Mutating a nanobody against a Streptomyces NPCBM/NEW2 domain-containing protein

Target sequence: MGSVDLRGRTYPQSVSLRVDRDTLPANDVEYSLGGSWKRFVATIGVSDDSPTGGSLTFELNGDNRILYMQQLSKGDPRELRFAVAGMQTLKLKVKFTRGEYYDNYSHGVWGDARLEK

Starting nanobody sequence: QVQLQESGGGLVQAGGSLRLSCAASGRTFESNGMGWFRKAPGKEREFVAAIQLALGKIYYADSVKGRFAFSRDNAKNTVYLQMNSLKPEDTAVYYCVANVYILDGTVNPDAIEYWGQGTQVTVSS

Backbone model:
């Protein structure tokens, strides 16, 4: 986890997933929740460091079911607050959706990603 | 903090209709879904209807299918429950709920983070 900026605001405890149109069009991380957590909270978005003109699809899966799926562009971060009570696994996924001719890679960021009891 | 304000309850004769509204205010965030529960005297809280926001899928309890219609406006902060062909057994306090987790068509009320204060619906014979 590290510090990342979304629309000019710093998120010091972030999960950043790089995707590349040609070589890594999707990326994810999966967590074992063990049924111990009630909520997942993050601010998601395309990093300010990413090339301009693209969009990424953010997907949150609990126990292999879609909880959230949204296409986002740079400068359009979203706050997430999802109930995950009773779930065994949580997957944070980013997919390359659209880019300009020169934009081969982007970072999909789950800013200040955390679990709450 | 999210606050949910229900409106549209009241007294109606059997066979009549009411439309409930629920406005959400406070911090805006993406979440699992929104919906409606009801509580009648002497009964457990009963699921009525809900939407899984990410997928736009609407779920109804069997007791209200075909009579009640759930909807939301494009602003995503208000949901509605159109209640038609009302029966005395629909008499209850109706609660708007947020951060609703729907798994395989089921809703766990103990996992619901936000509850409104409720609006009374009374259906007379």
């Amino acid at each position: 986890m590290g510090s990342v900026d979304l629309r000019g605001r710093t998120y010091p405890q972030s999960v950043s997933l790089r995707v590349d149109r040609d070589t890594l069009p999707a990326n994810d991380v999966e967590y074992s929740l063990g049924g111990s957590w009630k909520r997942f909270v993050a601010t998601i978005g395309v990093s300010d460091d990413s090339p301009t003109g693209g969009s990424l699809t953010f997907e949150l899966n609990g126990d292999n079911r879609i909880l959230y799926m949204q296409q986002l562009s740079k400068g359009d971060p979203r706050e997430l607050r999802f109930a995950v009570a009773g779930m065994q696994t949580l997957k944070l996924k980013v997919k390359f959706t659209r880019g300009e001719y020169y934009d081969n890679y982007s970072h999909g960021v789950w800013g200040d990603a955390r679990l709450e009891k | 903090q999210v606050q949910l304000q229900e409106s549209g309850g009241g007294l109606v004769q059997a066979g009549g209709s009411l439309r409930l509204s629920c406005a959400a205010s406070g911090r805006t965030f993406e979440s699992n879904g929104m919906g409606w529960f009801r509580k009648a005297p002497g009964k457990e809280r009963e699921f009525v209807a809900a939407i899984q926001l990410a997928l736009g899928k609407i779920y109804y309890a069997d007791s209200v299918k075909g009579r009640f219609a759930f909807s939301r406006d494009n602003a995503k902060n208000t949901v509605y429950l159109q209640m038609n062909s009302l029966k005395p057994e629909d008499t209850a306090v109706y609660y708007c709920v947020a951060n609703v987790y729907i798994l395989d068509g089921t809703v766990n009320p103990d996992a619901i983070e936000y509850w409104g204060q409720g609006t009374q619906v009374t259906v007379s014979s």

The site lies mainly on the target's strands, where charged R39, R78, E79 and R81 accompany the more hydrophobic L67, Y68, L80, F82 and A83. The nanobody meets it chiefly through its CDR1 and CDR3 loops. All structures and binding outcomes here are computed, not measured. Numbering runs sequentially along each chain, not by an antibody scheme, and residues below are the binder's unless marked as the target's. Each mutant is built on and compared with the best design so far, called the reference.

1. Q: What does L103R do to binding? A: It enhances predicted binding. In CDR3, L103 rests against target R65, whereas arginine reaches target D63 and forms a salt bridge. That pairing appears to outweigh the cost of bringing a positive charge close to target R65. L103R is carried forward into the new reference.

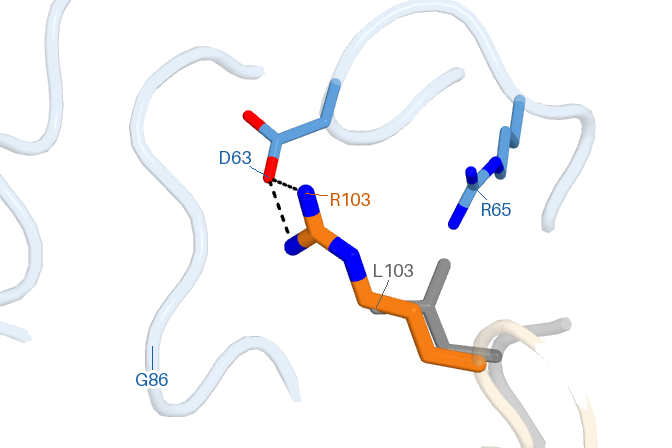
L103R beside target D63, R65 and G86, with the old side chain gray, the new one orange and target residues blue. Here and below, any dashes link polar atoms that lie close in one sampled model; some don't hold up in repeat predictions, and the text doesn't count them.

2. Q: Does binding rise after F29H/S31V? A: No, it is predicted to fall sharply. In CDR1, F29 lies against target E79 and R81, while S31 only grazes target R81 and F82. The mutant cannot be placed reliably, so its contacts are unknown. The more polar histidine may cover those long side chains less well than phenylalanine, though valine could share the blame. The reference stands.

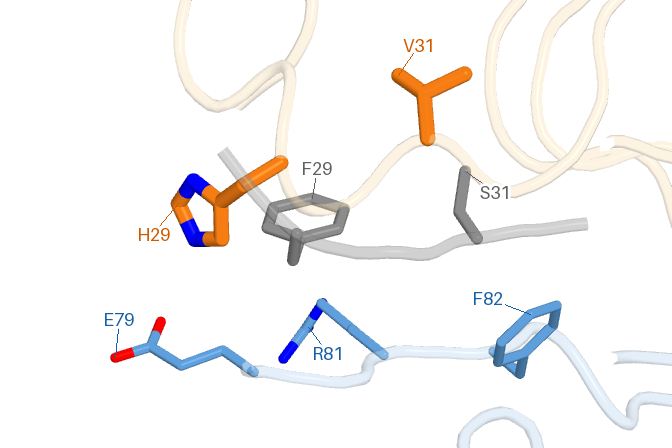
F29H/S31V with target E79, R81 and F82.

3. Q: Is binding lost with A54Y/E113W? A: Yes, modelled binding declines steeply. A54 in CDR2 sits against target I66 and L67, and E113 in CDR3 forms salt bridges with target R39 and R81. No dependable structure emerges for the mutant. Tryptophan cannot replace those charge pairs, and tyrosine may crowd the space around position 54. Neither mutation is kept.

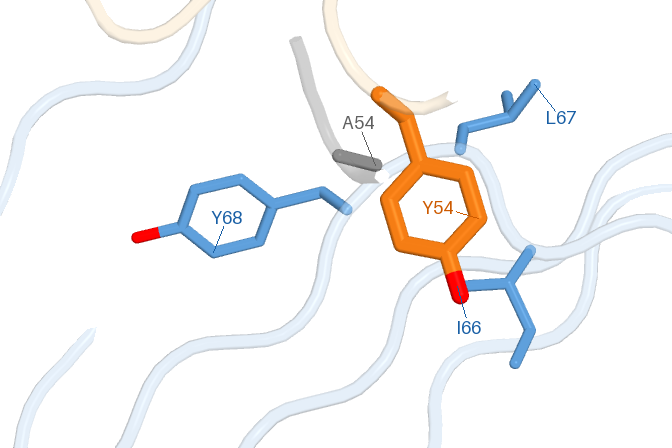
A54Y with target I66, L67 and Y68.

4. Q: Is F29L/Y114R likely to gain or lose affinity? A: It is expected to lose a great deal. Leucine still touches target E79 and R81, as F29 does. In CDR3, however, Y114 hydrogen-bonds to target R81, and its replacement finds no lasting partner. The missing bond, a positive charge near target R81 and the smaller side chain at 29 could all contribute. The reference is unchanged.

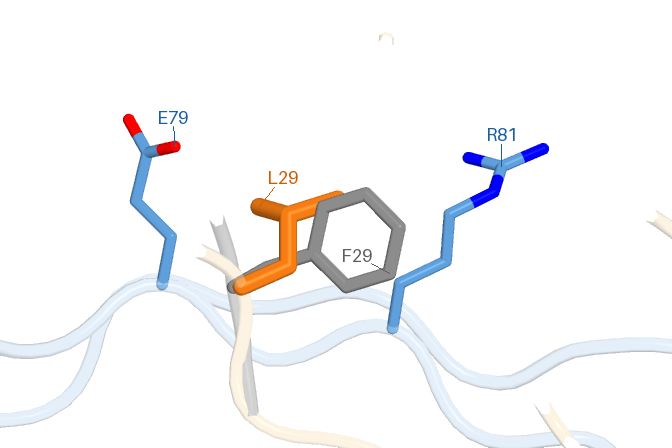
F29L with target E79 and R81.

5. Q: Would you call Y101A/I112V a gain or a loss for binding? A: A gain, by prediction. Y101 in CDR3 lies against target L67 and M87, while alanine settles against target A83. Neither residue at 112 makes steady contact. The salt bridge from D104 to target R65 and the hydrogen bond from Y114 to target R81 both disappear, so the contacts do not readily explain the gain. Smaller side chains may let the loop seat better. Both mutations join the reference.

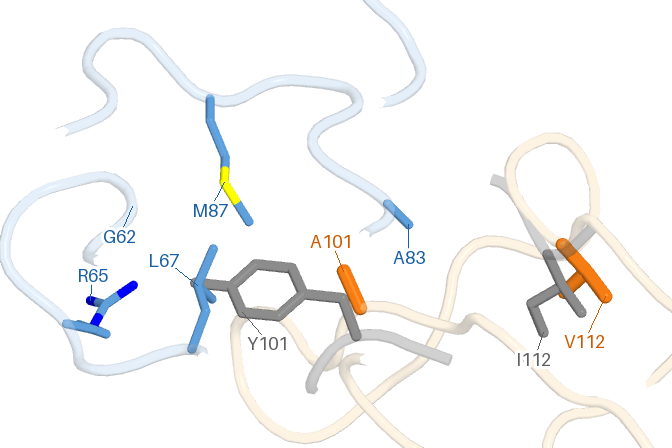
Y101A/I112V with target R65, L67, A83 and M87.

6. Q: How does E30T/N32D/E113T affect binding? A: It severely impairs predicted binding. E30 in CDR1 nestles against target Y68, L80 and F82, pairs with target R78, and makes backbone-to-backbone hydrogen bonds with target E79 and R81. N32 touches target F82 and A83 and hydrogen-bonds to the latter's backbone. The mutant's position is uncertain, but threonines at 30 and 113 cannot form salt bridges, a plausible cost on this arginine-rich surface. The reference stays.

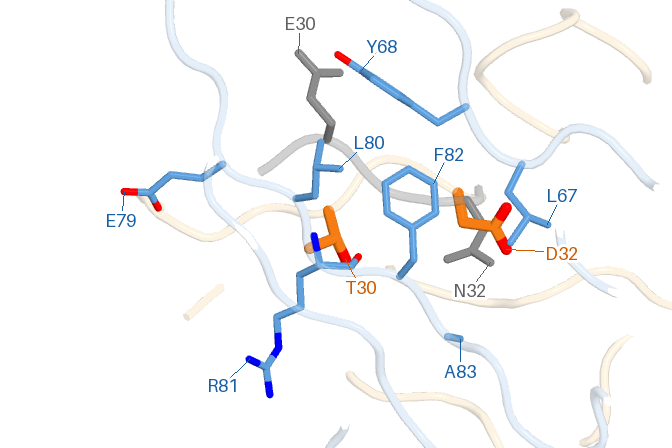
E30T/N32D laid onto the earlier design's pose, with target Y68 and E79 through A83.

7. Q: Does binding improve after F29I/E113F? A: No, computed binding falls. Isoleucine keeps the contacts with target E79 and R81. F113 lies against target K38, R39 and A83 but gives up glutamate's salt bridges to target R39 and R81. The new packing, even with Y114 regaining its hydrogen bond to target R81, seems not to repay that loss, although F29I may also matter. The mutant is set aside.

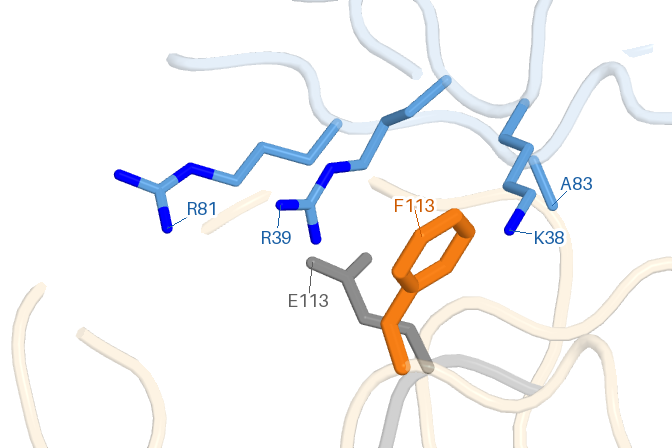
E113F with target K38, R39, R81 and A83.

8. Q: Is binding lost with R27Y/A54R/Y114D? A: Yes, a large decline is predicted. R27 in CDR1 forms a salt bridge with target E79, while tyrosine makes no stable contact. R54 engages more than alanine does, touching target I66 and Y68 and hydrogen-bonding to the former's backbone. Position 114 still only brushes target R81, but E113 loses its bridge to that arginine and its packing against target R39 and R81. The broken charge pairs probably outweigh the new contacts. Nothing is carried forward.

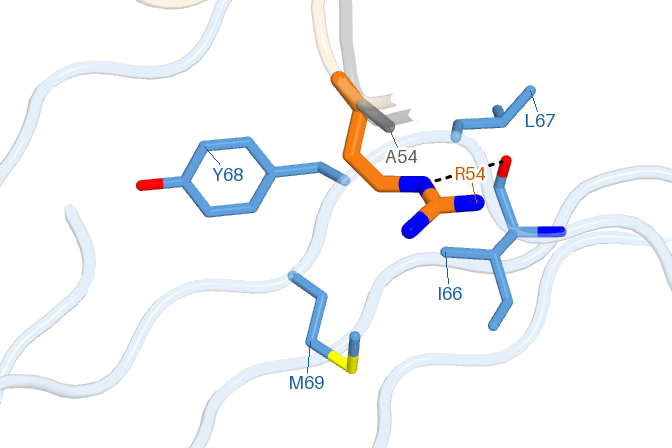
A54R with target I66, L67, Y68 and M69.

9. Q: Should R27K/E113P gain or lose affinity? A: It is expected to lose heavily. R27 pairs with target E79, and E113 with target R39 and R81, but the mutant has no trustworthy pose for comparison. Lysine preserves the positive charge, whereas proline removes a negative one and constrains the backbone. That makes E113P the likelier culprit, without proving it. The reference holds.

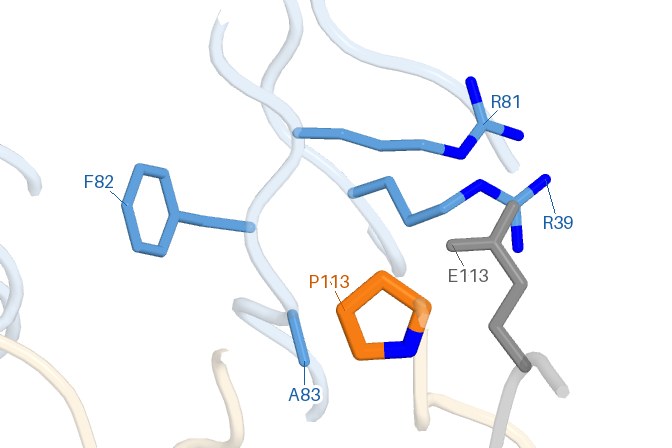
E113P with target R39, R81, F82 and A83.

10. Q: In your view, is R27Q/N32Y a gain or a loss? A: A large loss, as modelled. Glutamine lacks the charge for R27's bridge to target E79. Tyrosine may be too bulky for the spot where N32 meets target F82 and the backbone of target A83. Both explanations are inferences, since the mutant finds no convincing placement. It is dropped.

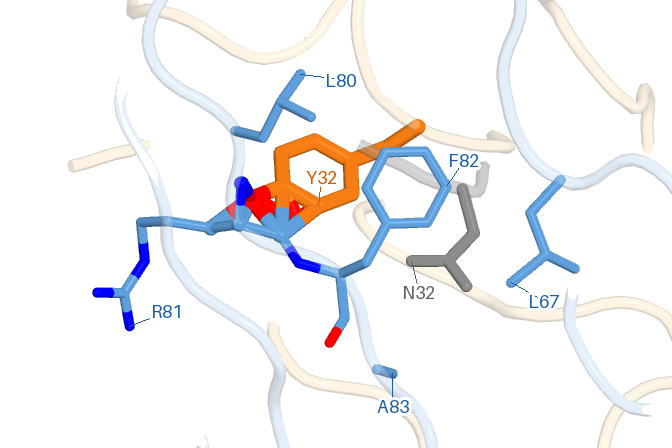
N32Y with target L67 and L80 through A83.

11. Q: What does E30D do to binding? A: It weakens predicted binding. Aspartate retains the salt bridge to target R78, the backbone bonds to target E79 and R81, and the packing against target Y68 and L80. It even adds a hydrogen bond to target Y68, and F29 gains contact with target L80. However, the side chain is one carbon shorter and no longer reaches target F82, suggesting that length matters even when charge is preserved. The reference keeps E30.

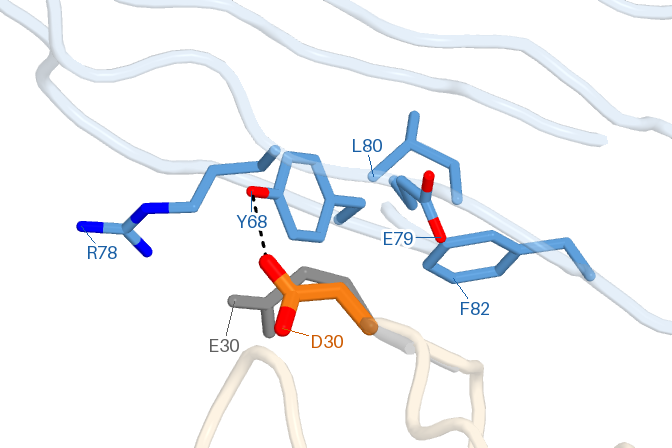
E30D with target Y68, R78, E79, L80 and F82.

12. Q: Does binding rise after S31F/A101G/E113D? A: No, it falls steeply in the prediction. In the reference, S31 skims target R81 and F82, A101 touches target A83, and E113 bridges target R39 and R81. The new contacts cannot be assigned with confidence. Phenylalanine may crowd CDR1, glycine may loosen CDR3, and aspartate may be too short to reach both arginines. None is retained.

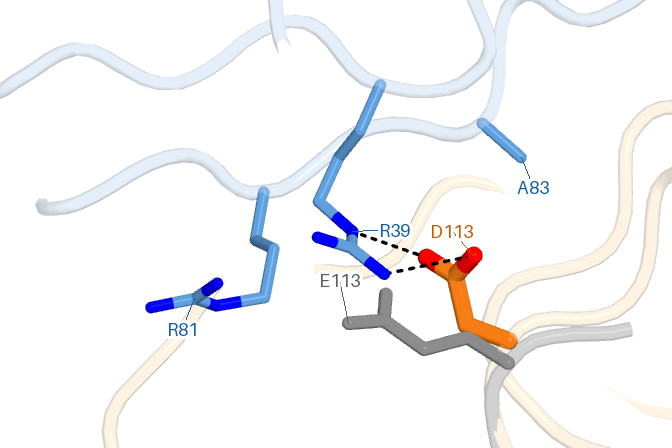
E113D with target R39, R81 and A83.

13. Q: Is binding lost with L53W/V100N/D104R? A: No, predicted binding increases. Positions 53 in CDR2 and 104 in CDR3 make no steady target contact before or after, and position 100 only grazes target A83 either way. Their own contacts therefore do not explain the result. R103 newly packs against target G86, so the benefit may come indirectly through the shape of CDR3. All three enter the reference, with no way to credit one alone.

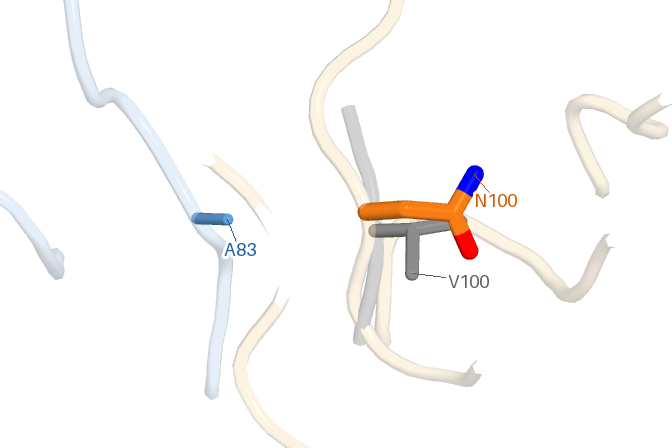
V100N with target A83.

14. Q: Is F29D/R103N/Y114K likely to gain or lose affinity? A: A major loss is expected. D29 still touches target E79 and R81, but puts a negative charge beside the glutamate. R103 pairs with target D63, rests on target G86 and hydrogen-bonds to that glycine's backbone, and asparagine keeps none of this. K114 also loses tyrosine's faint contact with target R81. Repulsion and a lost CDR3 anchor plausibly combine. The reference remains.

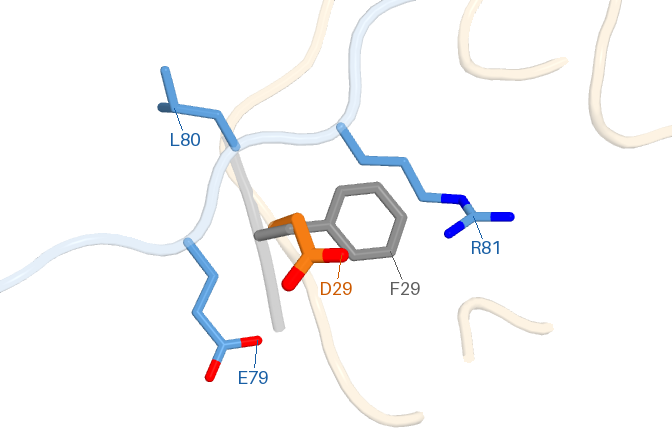
F29D with target E79, L80 and R81.

15. Q: Would you judge E30K/S31E/R103I a gain or a loss? A: A severe loss, by computation. Lysine reverses the charge that pairs E30 with target R78, and isoleucine cannot reproduce R103's bridge to target D63. Glutamate adds charge where S31 scarcely meets the target. The mutant's pose is unresolved, but forfeiting those salt bridges is a reasonable explanation. The mutations are discarded.

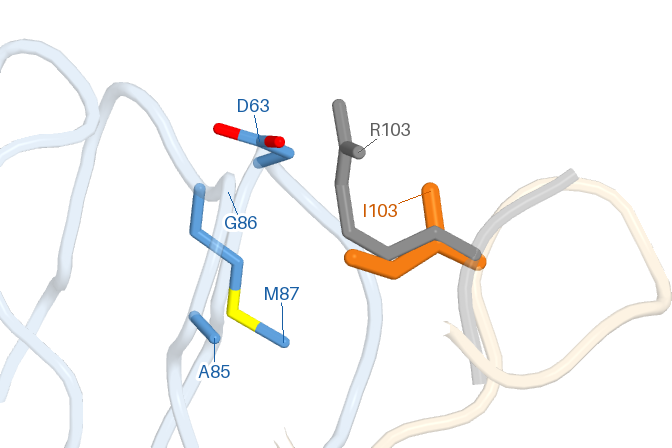
R103I laid onto the earlier design's pose, with target D63, A85, G86 and M87.

16. Q: What effect does F29Y/N32Q/Y114N have on binding? A: It greatly impairs modelled binding. Tyrosine adds a hydroxyl to the ring lying on target E79 and R81, glutamine lengthens the side chain that bonds to target A83's backbone, and N114 removes a ring near target R81. With no reliable structure the cause stays open, though the hydrogen bond at 32 may need asparagine's exact reach. The reference is kept.

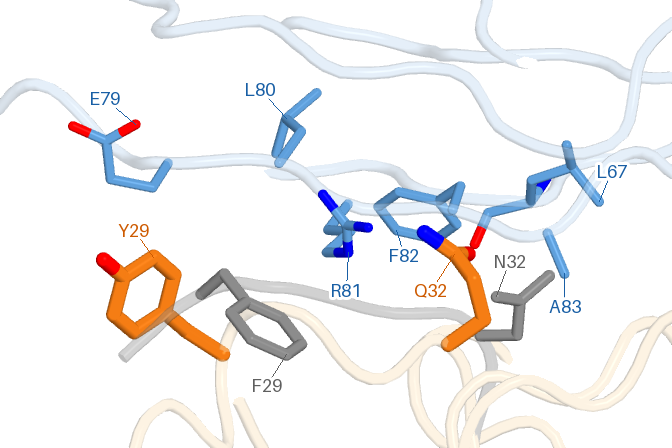
F29Y/N32Q laid onto the earlier design's pose, with target L67 and E79 through A83.

17. Q: Does binding increase after F29I/L55P/Y114N? A: No, it is predicted to drop markedly. F29 covers target E79 and R81, but L55 in CDR2 has no regular target contact and Y114 only brushes target R81. These contacts explain little, and the mutant cannot be positioned confidently. Proline may distort CDR2, or the lost aromatic rings may help support their loops. The reference stands.

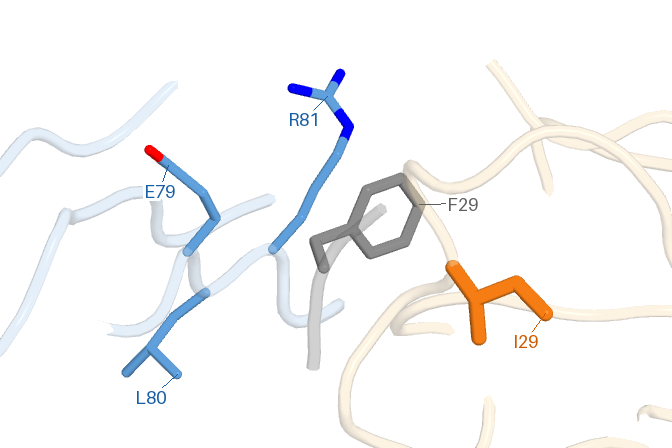
F29I laid onto the earlier design's pose, with target E79, L80 and R81.

18. Q: Is binding lost with F29I/N32V? A: Yes, computed binding declines sharply. Valine cannot make N32's side-chain hydrogen bond to target A83, and isoleucine removes the flat ring against target E79 and R81. No secure pose emerges. Because I29 keeps its contacts in mutant 7, suspicion leans toward N32V, though neither mutation is isolated. Neither is adopted.

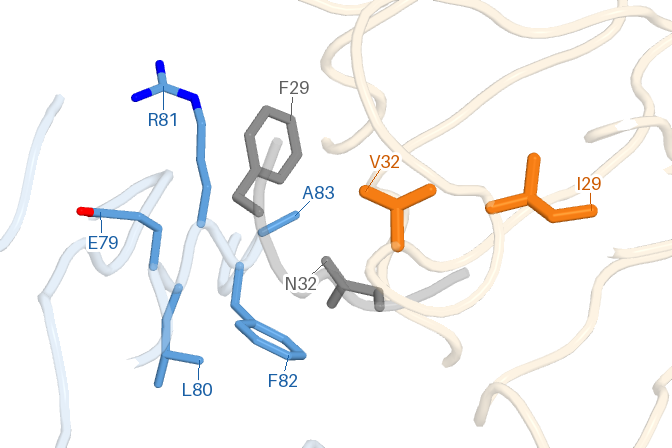
F29I/N32V laid onto the earlier design's pose, with target E79 through A83.

The best design overall is mutant 13, which carries L53W/V100N/Y101A/L103R/D104R/I112V. It is predicted to bind far better than the starting nanobody, with a confidently modelled interface.

Final sequence: QVQLQESGGGLVQAGGSLRLSCAASGRTFESNGMGWFRKAPGKEREFVAAIQWALGKIYYADSVKGRFAFSRDNAKNTVYLQMNSLKPEDTAVYYCVANNAIRRGTVNPDAVEYWGQGTQVTVSS

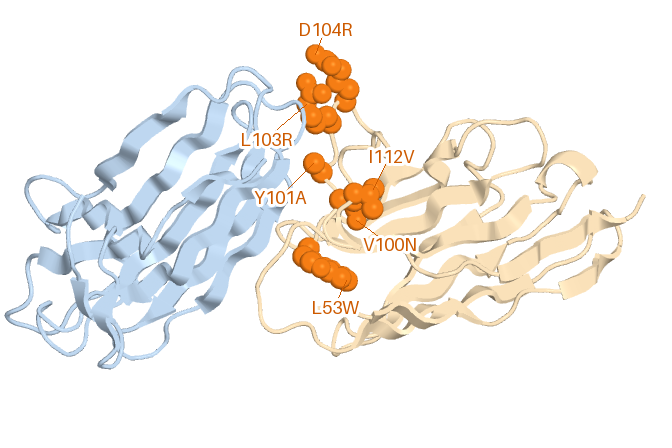
The whole final complex, with the target pale blue, the binder pale orange and side chains that differ from the start as orange spheres.

The predictions favor a binder whose CDR1 runs along the target strand from R78 to A83. Glutamate at 30 combines backbone pairing, a salt bridge to target R78 and enough length to reach target F82. Phenylalanine at 29 covers target E79 and R81, and asparagine at 32 bonds to the backbone of target A83. In CDR3, they favor glutamate at 113 for target R39 and R81, arginine at 103 for target D63 and G86, and a small alanine at 101 against target A83. Q52 in CDR2 adds a hydrogen bond to the backbone of target I66, though it is never varied.

The predictions disfavor shortening or neutralizing either glutamate, placing an acid beside target E79 or a base beside target R78, and resizing N32. Mutants that replace R27, F29, S31, A54 or Y114 also fare poorly. Only L103R and E30D are tested alone, so the other preferences are inferred from combinations.